Binding a MoaD/ThiS family protein with an antibody Fv

The chemical problem at this site was how to grip a surface with few large hydrophobic side chains. The target, a MoaD/ThiS family protein, presented a short helix of mostly small residues with a projecting arginine, then a loop carrying a histidine, and alongside them strands bearing charges of both signs. Every structure and binding effect I describe came from computation, and none from experiment.

The target sequence was: MDVEVKLTGTLAARTGTHSARVGVARDATVADVVDALADELGPQVRAGVLEGSRLRTDTVVVRDSADGEPLTAGSRLREGDTVRFTLAN

The starting antibody Fv was: VH: EVQLVQSGAEVKKPGESLKISCKGSGYNFTGSLMGWVRQMPGKGLEWMGIIFIDDGFTRYSPSFQGQVTISADKSITTAYLQWSSLKASDTAMYYCARNLYITSENRELLWGQGTLVTVSS VL: DIVMTQTPLSSPVTLGQPASISCRSSQSLENDFGDTYLSWLQQRPGQPPRLLIYEVSNRDSGVPDRFSGSGAGTDFTLKISRVEAEDVGVYYCMQHVVSPITFGGGTKVEIK

Computed backbone of the complex, before any changes:
């Protein structure tokens, strides 16, 4: 399945882009999306958003929808989801 | 008070090495990024690259890749720009800048006062 | 690299009159989500640059409302409705849609 990714703030600076589209397995997690991004854009992506198996405390991940659902590294995704990575203030 | 304080003006000869500094204070230095911008005399601004202070990852402009080294020492909240062998064409004002990636969520762009580097025989 | 072309290079203006500065990019500054990361900076003589406008048209805190930004795609404009003495300096457009960050060549605004 394909997932759209919005990269904002310092994560855009790390990757050199504000957007990406990645293919992942059905029922993939946010962490799986991070791994797919790292395969495409480089290992600095993973270092920028994860510490071990958890999101870094300065990283906010949301499902970019009307309700803006906050996500964790283990949150599962659906076909057609857009995920937005940003910094906590 | 949030500040970026750069090292003083430098007068050097071609072939000499140089390391200039930018000390940040009053904010979470480790959780931020630091950029470097060159301004040649009477010219515009050129982005040189950035460093992510937390893990030391650097991204250089292609024009500066291999020409300079960007580094940081988070224990003293200081970022650096260095040359192994200066050229006369390196004569310029050099600014450090926090957060050139401005968005509605993160608008805290801050500049150092600049470091004038003069390279002449 | 995205090339940013500013016109004019120099804009001598009578005090109290308008100034208009153009910035043209070599490719669209809109990302896939409709965001446009175009900023305007002001550099007064002997000072570092400062942020005026972010995301095309939004004034930064403390920027007077005589400064306005507009545009879309590849064509952007900074306007000063009535130039004051403190507006003397060089103005730069800047993009951070894609790496590397690039700037326009600058427009010098001066009182004639």
């Amino acid at each position: 399945m394909d997932v759209e990714v919005k990269l904002t703030g310092t994560l855009a600076a790390r990757t050199g882009t504000h957007s990406a589209r990645v293919g992942v397995a059905r029922d993939a997690t946010v962490a799986d999306v991070v791994d797919a991004l790292a395969d495409e854009l480089g290992p600095q992506v993973r270092a920028g958003v994860l510490e071990g198996s958890r999101l870094r405390t300065d990283t906010v991940v949301v499902r970019d929808s009307a309700d803006g659902e906050p996500l964790t590294a283990g949150s599962r995704l659906r076909e057609g989801d857009t995920v937005r990575f940003t910094l906590a203030n | 008070e949030v500040q970026l304080v750069q090292s003083g003006a430098e007068v050097k000869k071609p072939g000499e090495s140089l390391k200039i500094s930018c000390k940040g204070s009053g904010y979470n230095f480790t959780g931020s990024l630091m950029g470097w911008v060159r301004q040649m005399p009477g010219k515009g601004l050129e982005w040189m690259g950035i460093i992510f202070i937390d893990d030391g990852f650097t991204r250089y402009s292609p024009s500066f890749q291999g020409q300079v080294t960007i580094s940081a020492d988070k224990s003293i909240t200081t970022a650096y720009l260095q040359w192994s062998s200066l050229k006369a064409s390196d004569t310029a004002m050099y600014y450090c800048a926090r957060n050139l990636y401005i968005t509605s969520e993160n608008r805290e762009l801050l500049w150092g006062q600049g470091t004038l580097v003069t390279v002449s025989s | 690299d995205i090339v940013m072309t500013q016109t004019p290079l120099s804009s001598p203006v009578t005090l109290g009159q308008p100034a208009s500065i153009s910035c043209r990019s070599s490719q669209s500054l809109e990302n896939d989500f409709g965001d446009t990361y175009l900023s305007w900076l002001q550099q007064r003589p002997g000072q570092p640059p400062r942020l005026l406008i972010y995301e095309v048209s939004n004034r930064d805190s403390g920027v007077p409302d005589r400064f306005s930004g507009s545009g879309a795609g590849t064509d952007f404009t900074l306007k000063i409705s009535r130039v004051e003495a403190e507006d003397v300096g060089v103005y730069y457009c800047m993009q951070h849609v894609v790496s590397p960050i690039t700037f326009g060549g600058g427009t010098k605004v001066e009182i004639k």

I number residues sequentially along each chain, without an antibody numbering scheme. At the outset, the heavy-chain loops covered the target helix around T10, A13 and R14, while the light-chain loops met the target loop at G16 and H18 and the strands around K6 and S19. Each step made one replacement in the incumbent, the best design up to that point, and was judged against it.

Step 1. The light-chain Y37S mutant was predicted to bind the target less avidly than the incumbent. The tyrosine, in CDR-L1, had rested against target H18, and with serine the complex could not be modelled reliably. I infer that so short a side chain could not supply the surface that the ring had offered the histidine. The tyrosine stayed.

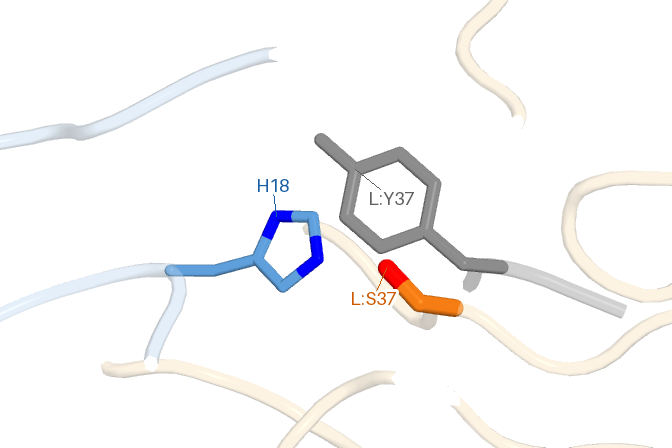
Light-chain Y37S is shown beside target H18, with the old side chain in gray, the new one in orange and the target in blue. Dashes in these pictures mark polar contacts in a single prediction; some don't hold up in repeat predictions, and the text doesn't count them.

Step 2. On the prediction, I'd call light-chain D32N neutral for binding the target. This CDR-L1 aspartate had formed a hydrogen bond with target S19, whereas the uncharged asparagine only brushed target E4 and S19. Apparently that bond was worth little, or removing the charge offset its loss. The starting design remained the incumbent.

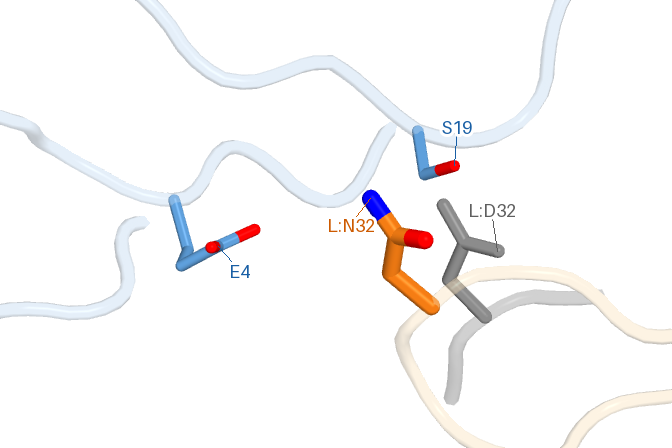
Light-chain D32N is shown with target E4 and S19.

Step 3. For heavy-chain Y101W, the computed call was no difference. The tyrosine in CDR-H3 had lain against target A13, and the broader tryptophan covered target A12 as well. Either ring seemed an adequate partner for this alanine face of the helix, and touching more of it brought no evident reward. The replacement was not kept.

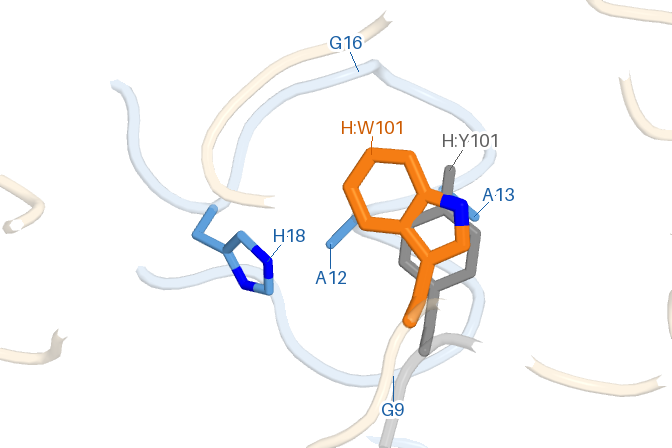
Heavy-chain Y101W is shown with target G9, A12, A13, G16 and H18.

Step 4. With heavy-chain L33D, predicted binding came out stronger than for the incumbent. The CDR-H1 leucine had leaned on target T10, but the aspartate merely grazed target A13, and heavy-chain I50 lost its contact with that alanine too. These contacts did not explain the gain, although a smaller, more polar residue may have fitted more comfortably beside the helix. This variant became the incumbent.

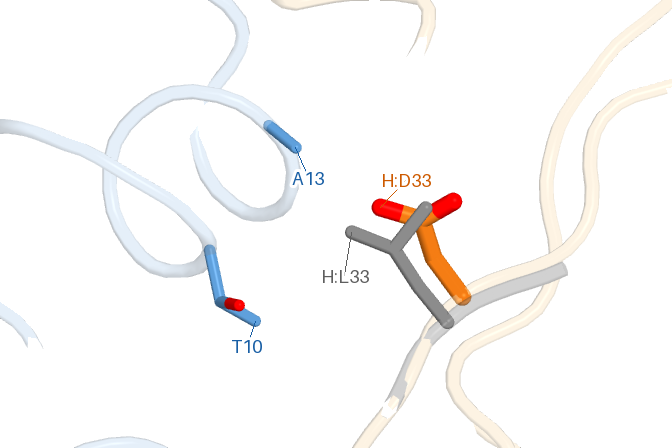
Heavy-chain L33D is shown with target T10 and A13.

Step 5. Light-chain D32N, now on the new incumbent, was binding-neutral in the model. In this background the aspartate had only a slight contact with target S19, while the asparagine formed a hydrogen bond with target E4. An amide can donate to a carboxylate, but an exposed bond competes with water, which may be why it earned nothing. The aspartate stayed.

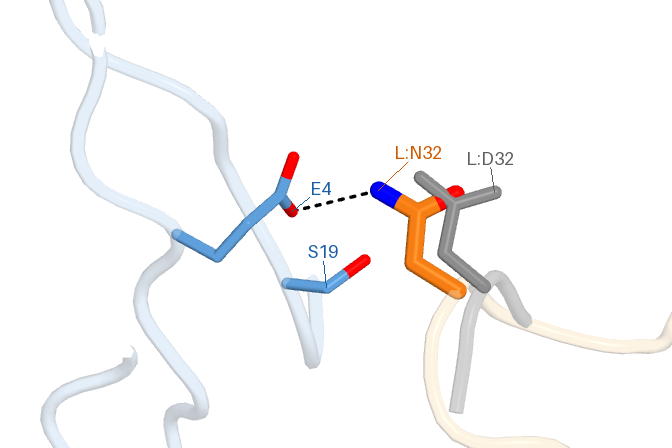
Light-chain D32N appears beside target E4 and S19.

Step 6. The light-chain Y37L mutant was expected to bind the target far less avidly than the incumbent. The tyrosine had again been lying against target H18, and leucine left no trustworthy bound arrangement. Taken with the serine result, this suggested that neither a small hydroxyl-bearing residue nor aliphatic bulk could stand in for tyrosine's long, flat side chain. The replacement was dropped.

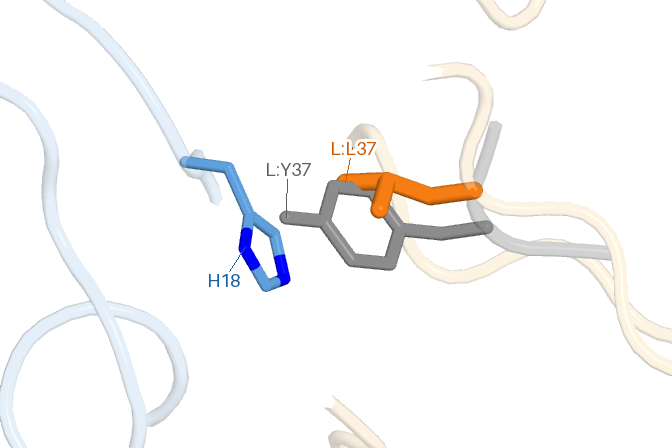
Light-chain Y37L is shown with target H18.

Step 7. I'd call heavy-chain F52Y a predicted loser for binding the target, by a wide margin. The CDR-H2 phenylalanine had nestled against target T10, A13 and R14. With tyrosine, the model could not place the antibody with any certainty. The only addition was a hydroxyl, so I suspect there was no room, or no polar partner, at the tip of that rigid ring. The incumbent stood.

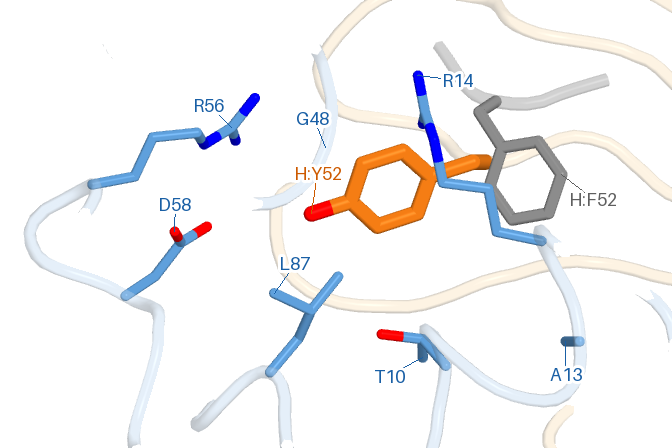
Heavy-chain F52Y is shown among target residues including T10, A13, R14 and R56.

Step 8. For light-chain D35Y, the computed call was worse. This CDR-L1 aspartate had held no consistent contact with the target, and the tyrosine variant gave no dependable complex, so the contacts offered no explanation. The added bulk or the missing charge might have been responsible. The aspartate was retained.

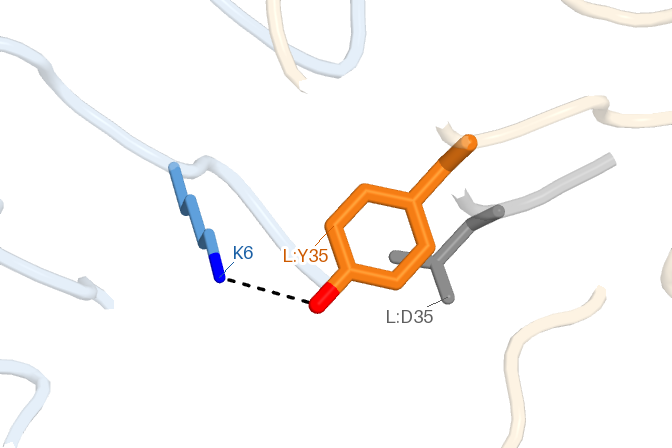
Light-chain D35Y is shown with target K6.

Step 9. With heavy-chain E105L, modelled binding came out weaker than for the incumbent. There, the CDR-H3 glutamate had made a salt bridge with target R84 and hydrogen bonds with target T8 and T86. Leucine can make neither kind of interaction, which probably accounted for the loss, though its complex was too uncertain to inspect. The glutamate stayed.

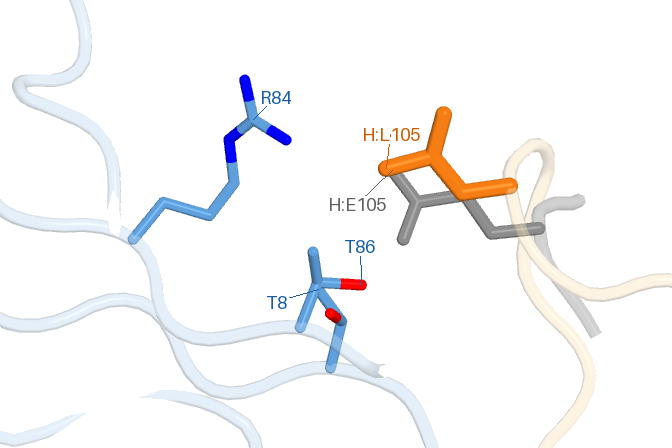
Heavy-chain E105L is shown with target T8, R84 and T86.

Step 10. Light-chain D32S was predicted to be binding-neutral. Serine formed a hydrogen bond with target S19, which the incumbent's aspartate had only skimmed. With aspartate, asparagine and serine all ranking alike, I read this position as tolerant of small polar side chains, whichever partner they found. Nothing was carried forward.

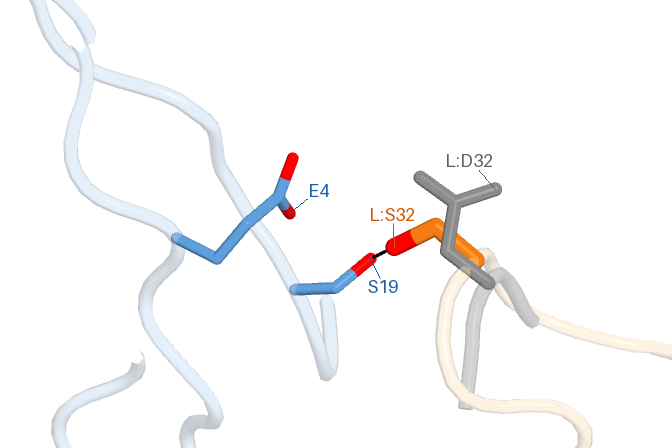
Light-chain D32S is shown with target E4 and S19.

Step 11. The light-chain N31D mutant was predicted to bind the target more avidly than the incumbent. The CDR-L1 asparagine had scarcely reached target H18 and S19, whereas aspartate formed a salt bridge with target K6 and settled against H18. Nearby, light-chain Y37 gained a hydrogen bond to target K6, and light-chain D32 drew against target S19 with a backbone hydrogen bond, although heavy-chain F52 lost touch with target T10. Adding a negative charge near the lysine, with almost no change in shape, seemed to seat the whole loop. This became the incumbent.

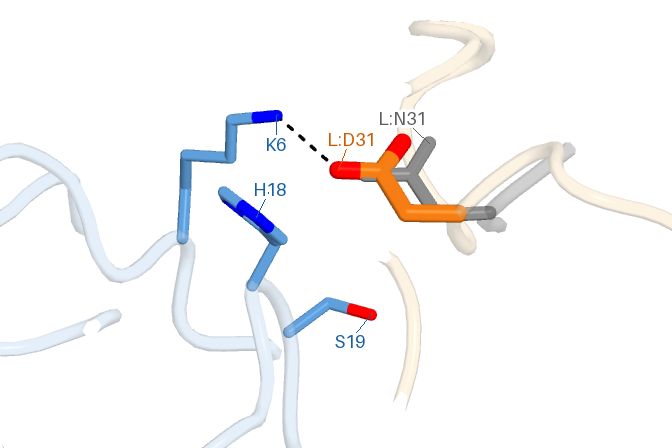
Light-chain N31D is shown with target K6, H18 and S19.

Step 12. Going by the model, I'd call light-chain H96Q a loser for binding the target. The CDR-L3 histidine had engaged target H18 through both backbone and side-chain hydrogen bonding, and glutamine preserved only the backbone interaction. Heavy-chain Y101 also came away from target A12 and G16, and light-chain D32 lost its backbone bond to target S19. The imidazole may therefore have helped to align both chains on the target, and it was kept.

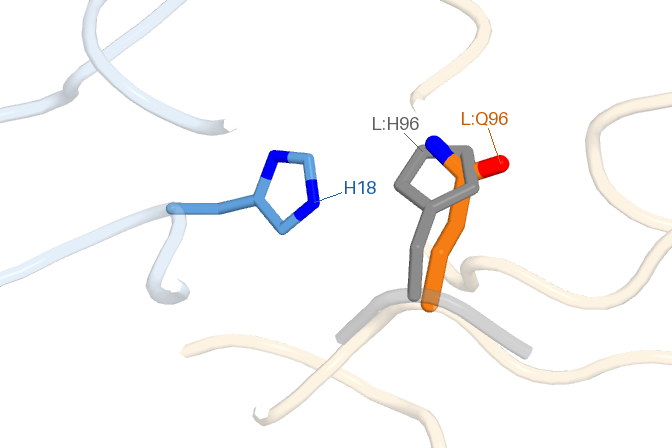
Light-chain H96Q is shown with target H18.

Step 13. For heavy-chain F52M, the computed call was better. By now the phenylalanine touched only target A13 and R14. Methionine held those and reached target T10, while heavy-chain I50 regained its contact with target A13. Set beside the tyrosine result, this suggested that a flexible nonpolar chain followed the helix surface better than a rigid ring did. The methionine variant took over as the incumbent.

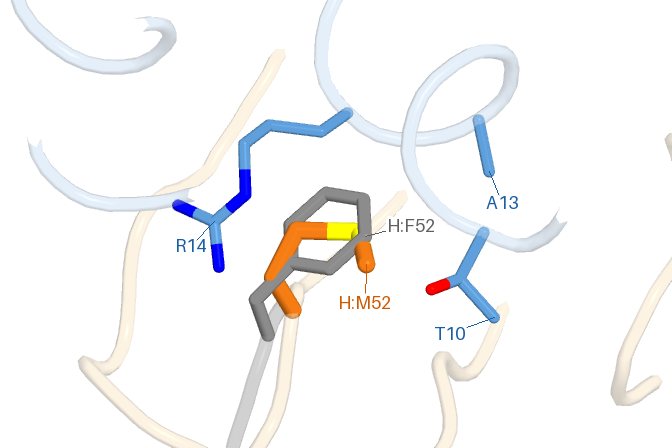
Heavy-chain F52M is shown with target T10, A13 and R14.

Step 14. With light-chain D35P, predicted binding came out weaker than for the incumbent. In this background the aspartate had a salt bridge with target K6, whereas proline made no lasting contact. Light-chain D31 also lost its hold on target K6 and H18, and separating light-chain D32 from the like-charged target E4 did not make up for it. Proline removed a charge and restricted the backbone, so it probably unsettled CDR-L1 more widely. It was discarded.

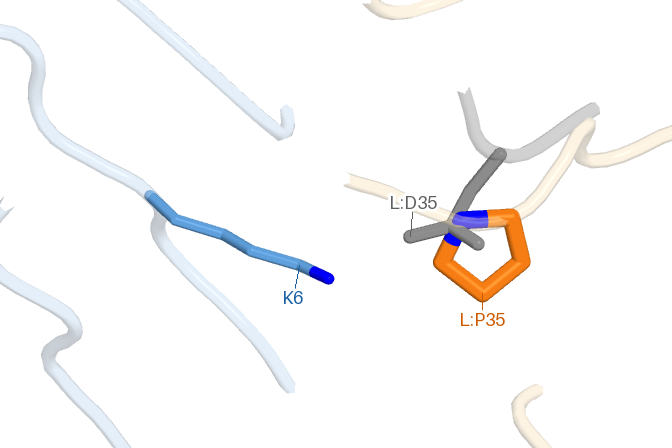
Light-chain D35P is shown with target K6.

Step 15. Heavy-chain D55A was a predicted loss for binding. The CDR-H2 aspartate had formed a salt bridge with target R14, which alanine hardly reached, and across the interface light-chain D32 lost a hydrogen bond to target S19. I infer that the arginine benefited from this acidic partner even with heavy-chain D54 next door. The incumbent was unchanged.

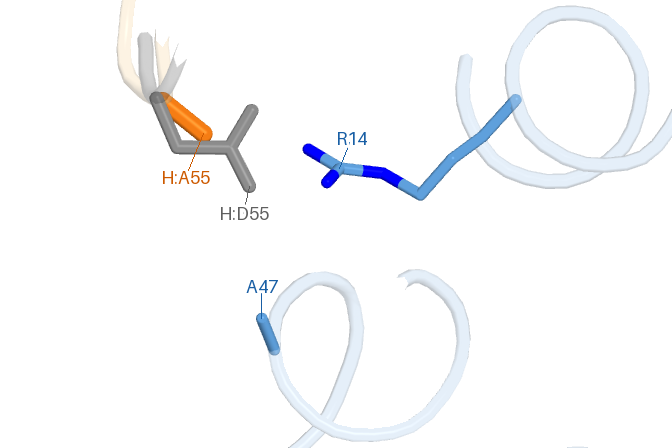
Heavy-chain D55A is shown with target R14 and A47.

Step 16. The light-chain V98L mutant was expected to bind the target about as well as the incumbent. At this CDR-L3 position, valine and leucine alike made only glancing contact with target G16. A glycine offers no side chain to meet, and the extra carbon apparently found nothing else to cover. The valine stayed.

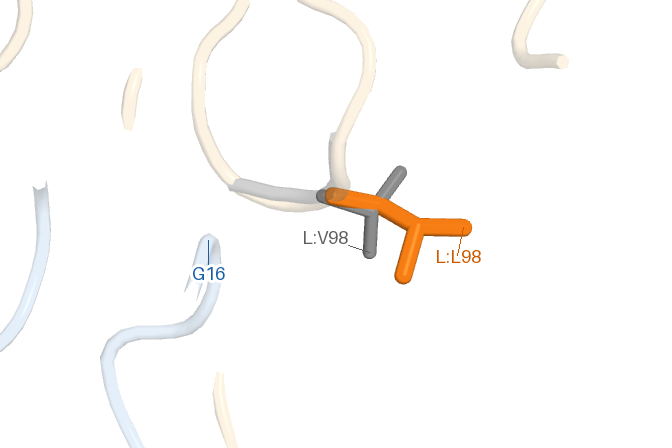
Light-chain V98L is shown with target G16.

Step 17. I'd call heavy-chain S32R neutral for predicted binding to the target. The CDR-H1 serine had made no regular contact, and arginine just reached target T10. Elsewhere, heavy-chain D33 closed against target A13 and heavy-chain N106 against target G9. Those additions may have been too small to matter, or offset by the cost of accommodating a long charged side chain. The replacement was not adopted.

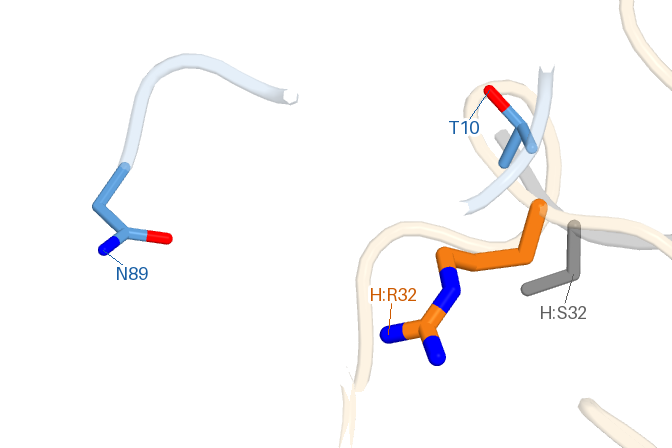
Heavy-chain S32R is shown with target T10 and N89.

Step 18. For heavy-chain G31L, the computed call was no difference. The CDR-H1 glycine had lightly touched target T10, and leucine added equally faint contacts with target D58 and L87. A hydrophobic group pays mainly when it is buried, and this one probably stayed exposed at the rim. The glycine remained.

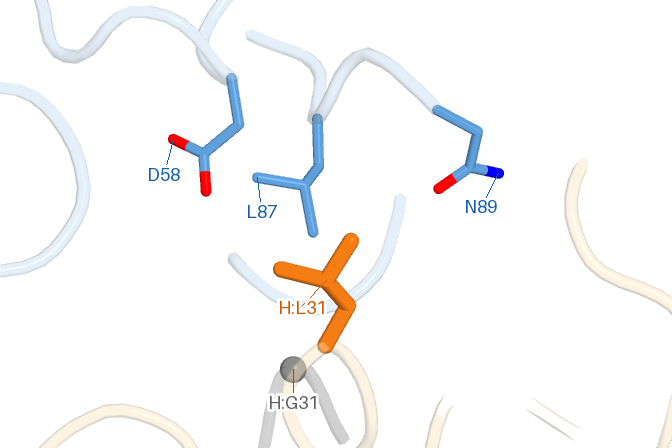
Heavy-chain G31L is shown with target D58, L87 and N89.

The best design overall was the incumbent from step 13, carrying heavy-chain L33D/F52M and light-chain N31D. It ranked far above the start in predicted binding, although its interface was modelled with only moderate confidence.

Its sequence was: VH: EVQLVQSGAEVKKPGESLKISCKGSGYNFTGSDMGWVRQMPGKGLEWMGIIMIDDGFTRYSPSFQGQVTISADKSITTAYLQWSSLKASDTAMYYCARNLYITSENRELLWGQGTLVTVSS VL: DIVMTQTPLSSPVTLGQPASISCRSSQSLEDDFGDTYLSWLQQRPGQPPRLLIYEVSNRDSGVPDRFSGSGAGTDFTLKISRVEAEDVGVYYCMQHVVSPITFGGGTKVEIK

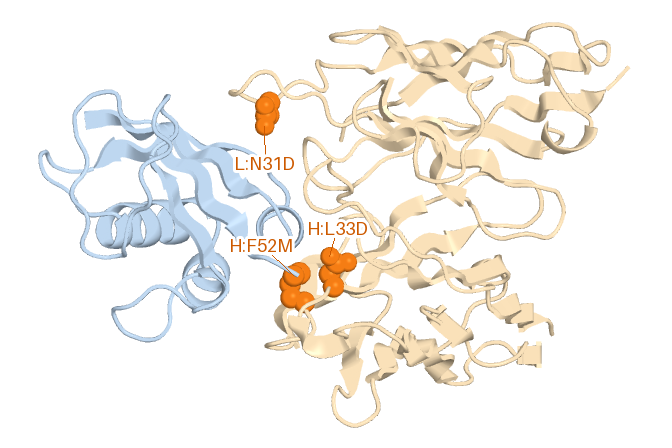
The whole final complex is shown with the target in pale blue, the binder in pale orange and the side chains that differ from the start as orange spheres.

So what did this target want from a binder? First, the predictions favored acidic partners for its basic residues. Light-chain D31 and D35 paired with target K6, heavy-chain D54 and D55 paired with target R14, and heavy-chain D54 also reached target R56. Glutamate was preferred to leucine at heavy-chain 105, though its bridge to target R84 was not a steady feature of the final model.

Second, they favored a close fit along the helix and loop. Target T10, A13 and R14 were best served by a flexible nonpolar methionine at heavy-chain 52, and target A13 accepted either tyrosine or tryptophan at heavy-chain 101. Aspartate outranked leucine at heavy-chain 33, for reasons the contacts left open. Around target H18, the preferred side chains were the rings of light-chain Y37 and H96. Heavy-chain I50, F57 and R59 and light-chain F33 and S99 also lined the modelled interface, but they were never varied.

The changes to avoid, by these predictions, were a tyrosine at heavy-chain 52, the loss of the ring at light-chain 37 or 96, and the removal of the acids at light-chain 35 or heavy-chain 55 and 105. Small polar exchanges at light-chain 32, and extra bulk at light-chain 98 or heavy-chain 31 and 32, made little difference. The predictions favored matched charges and well-fitted side chains at the center of the site over additional light contacts at its edge.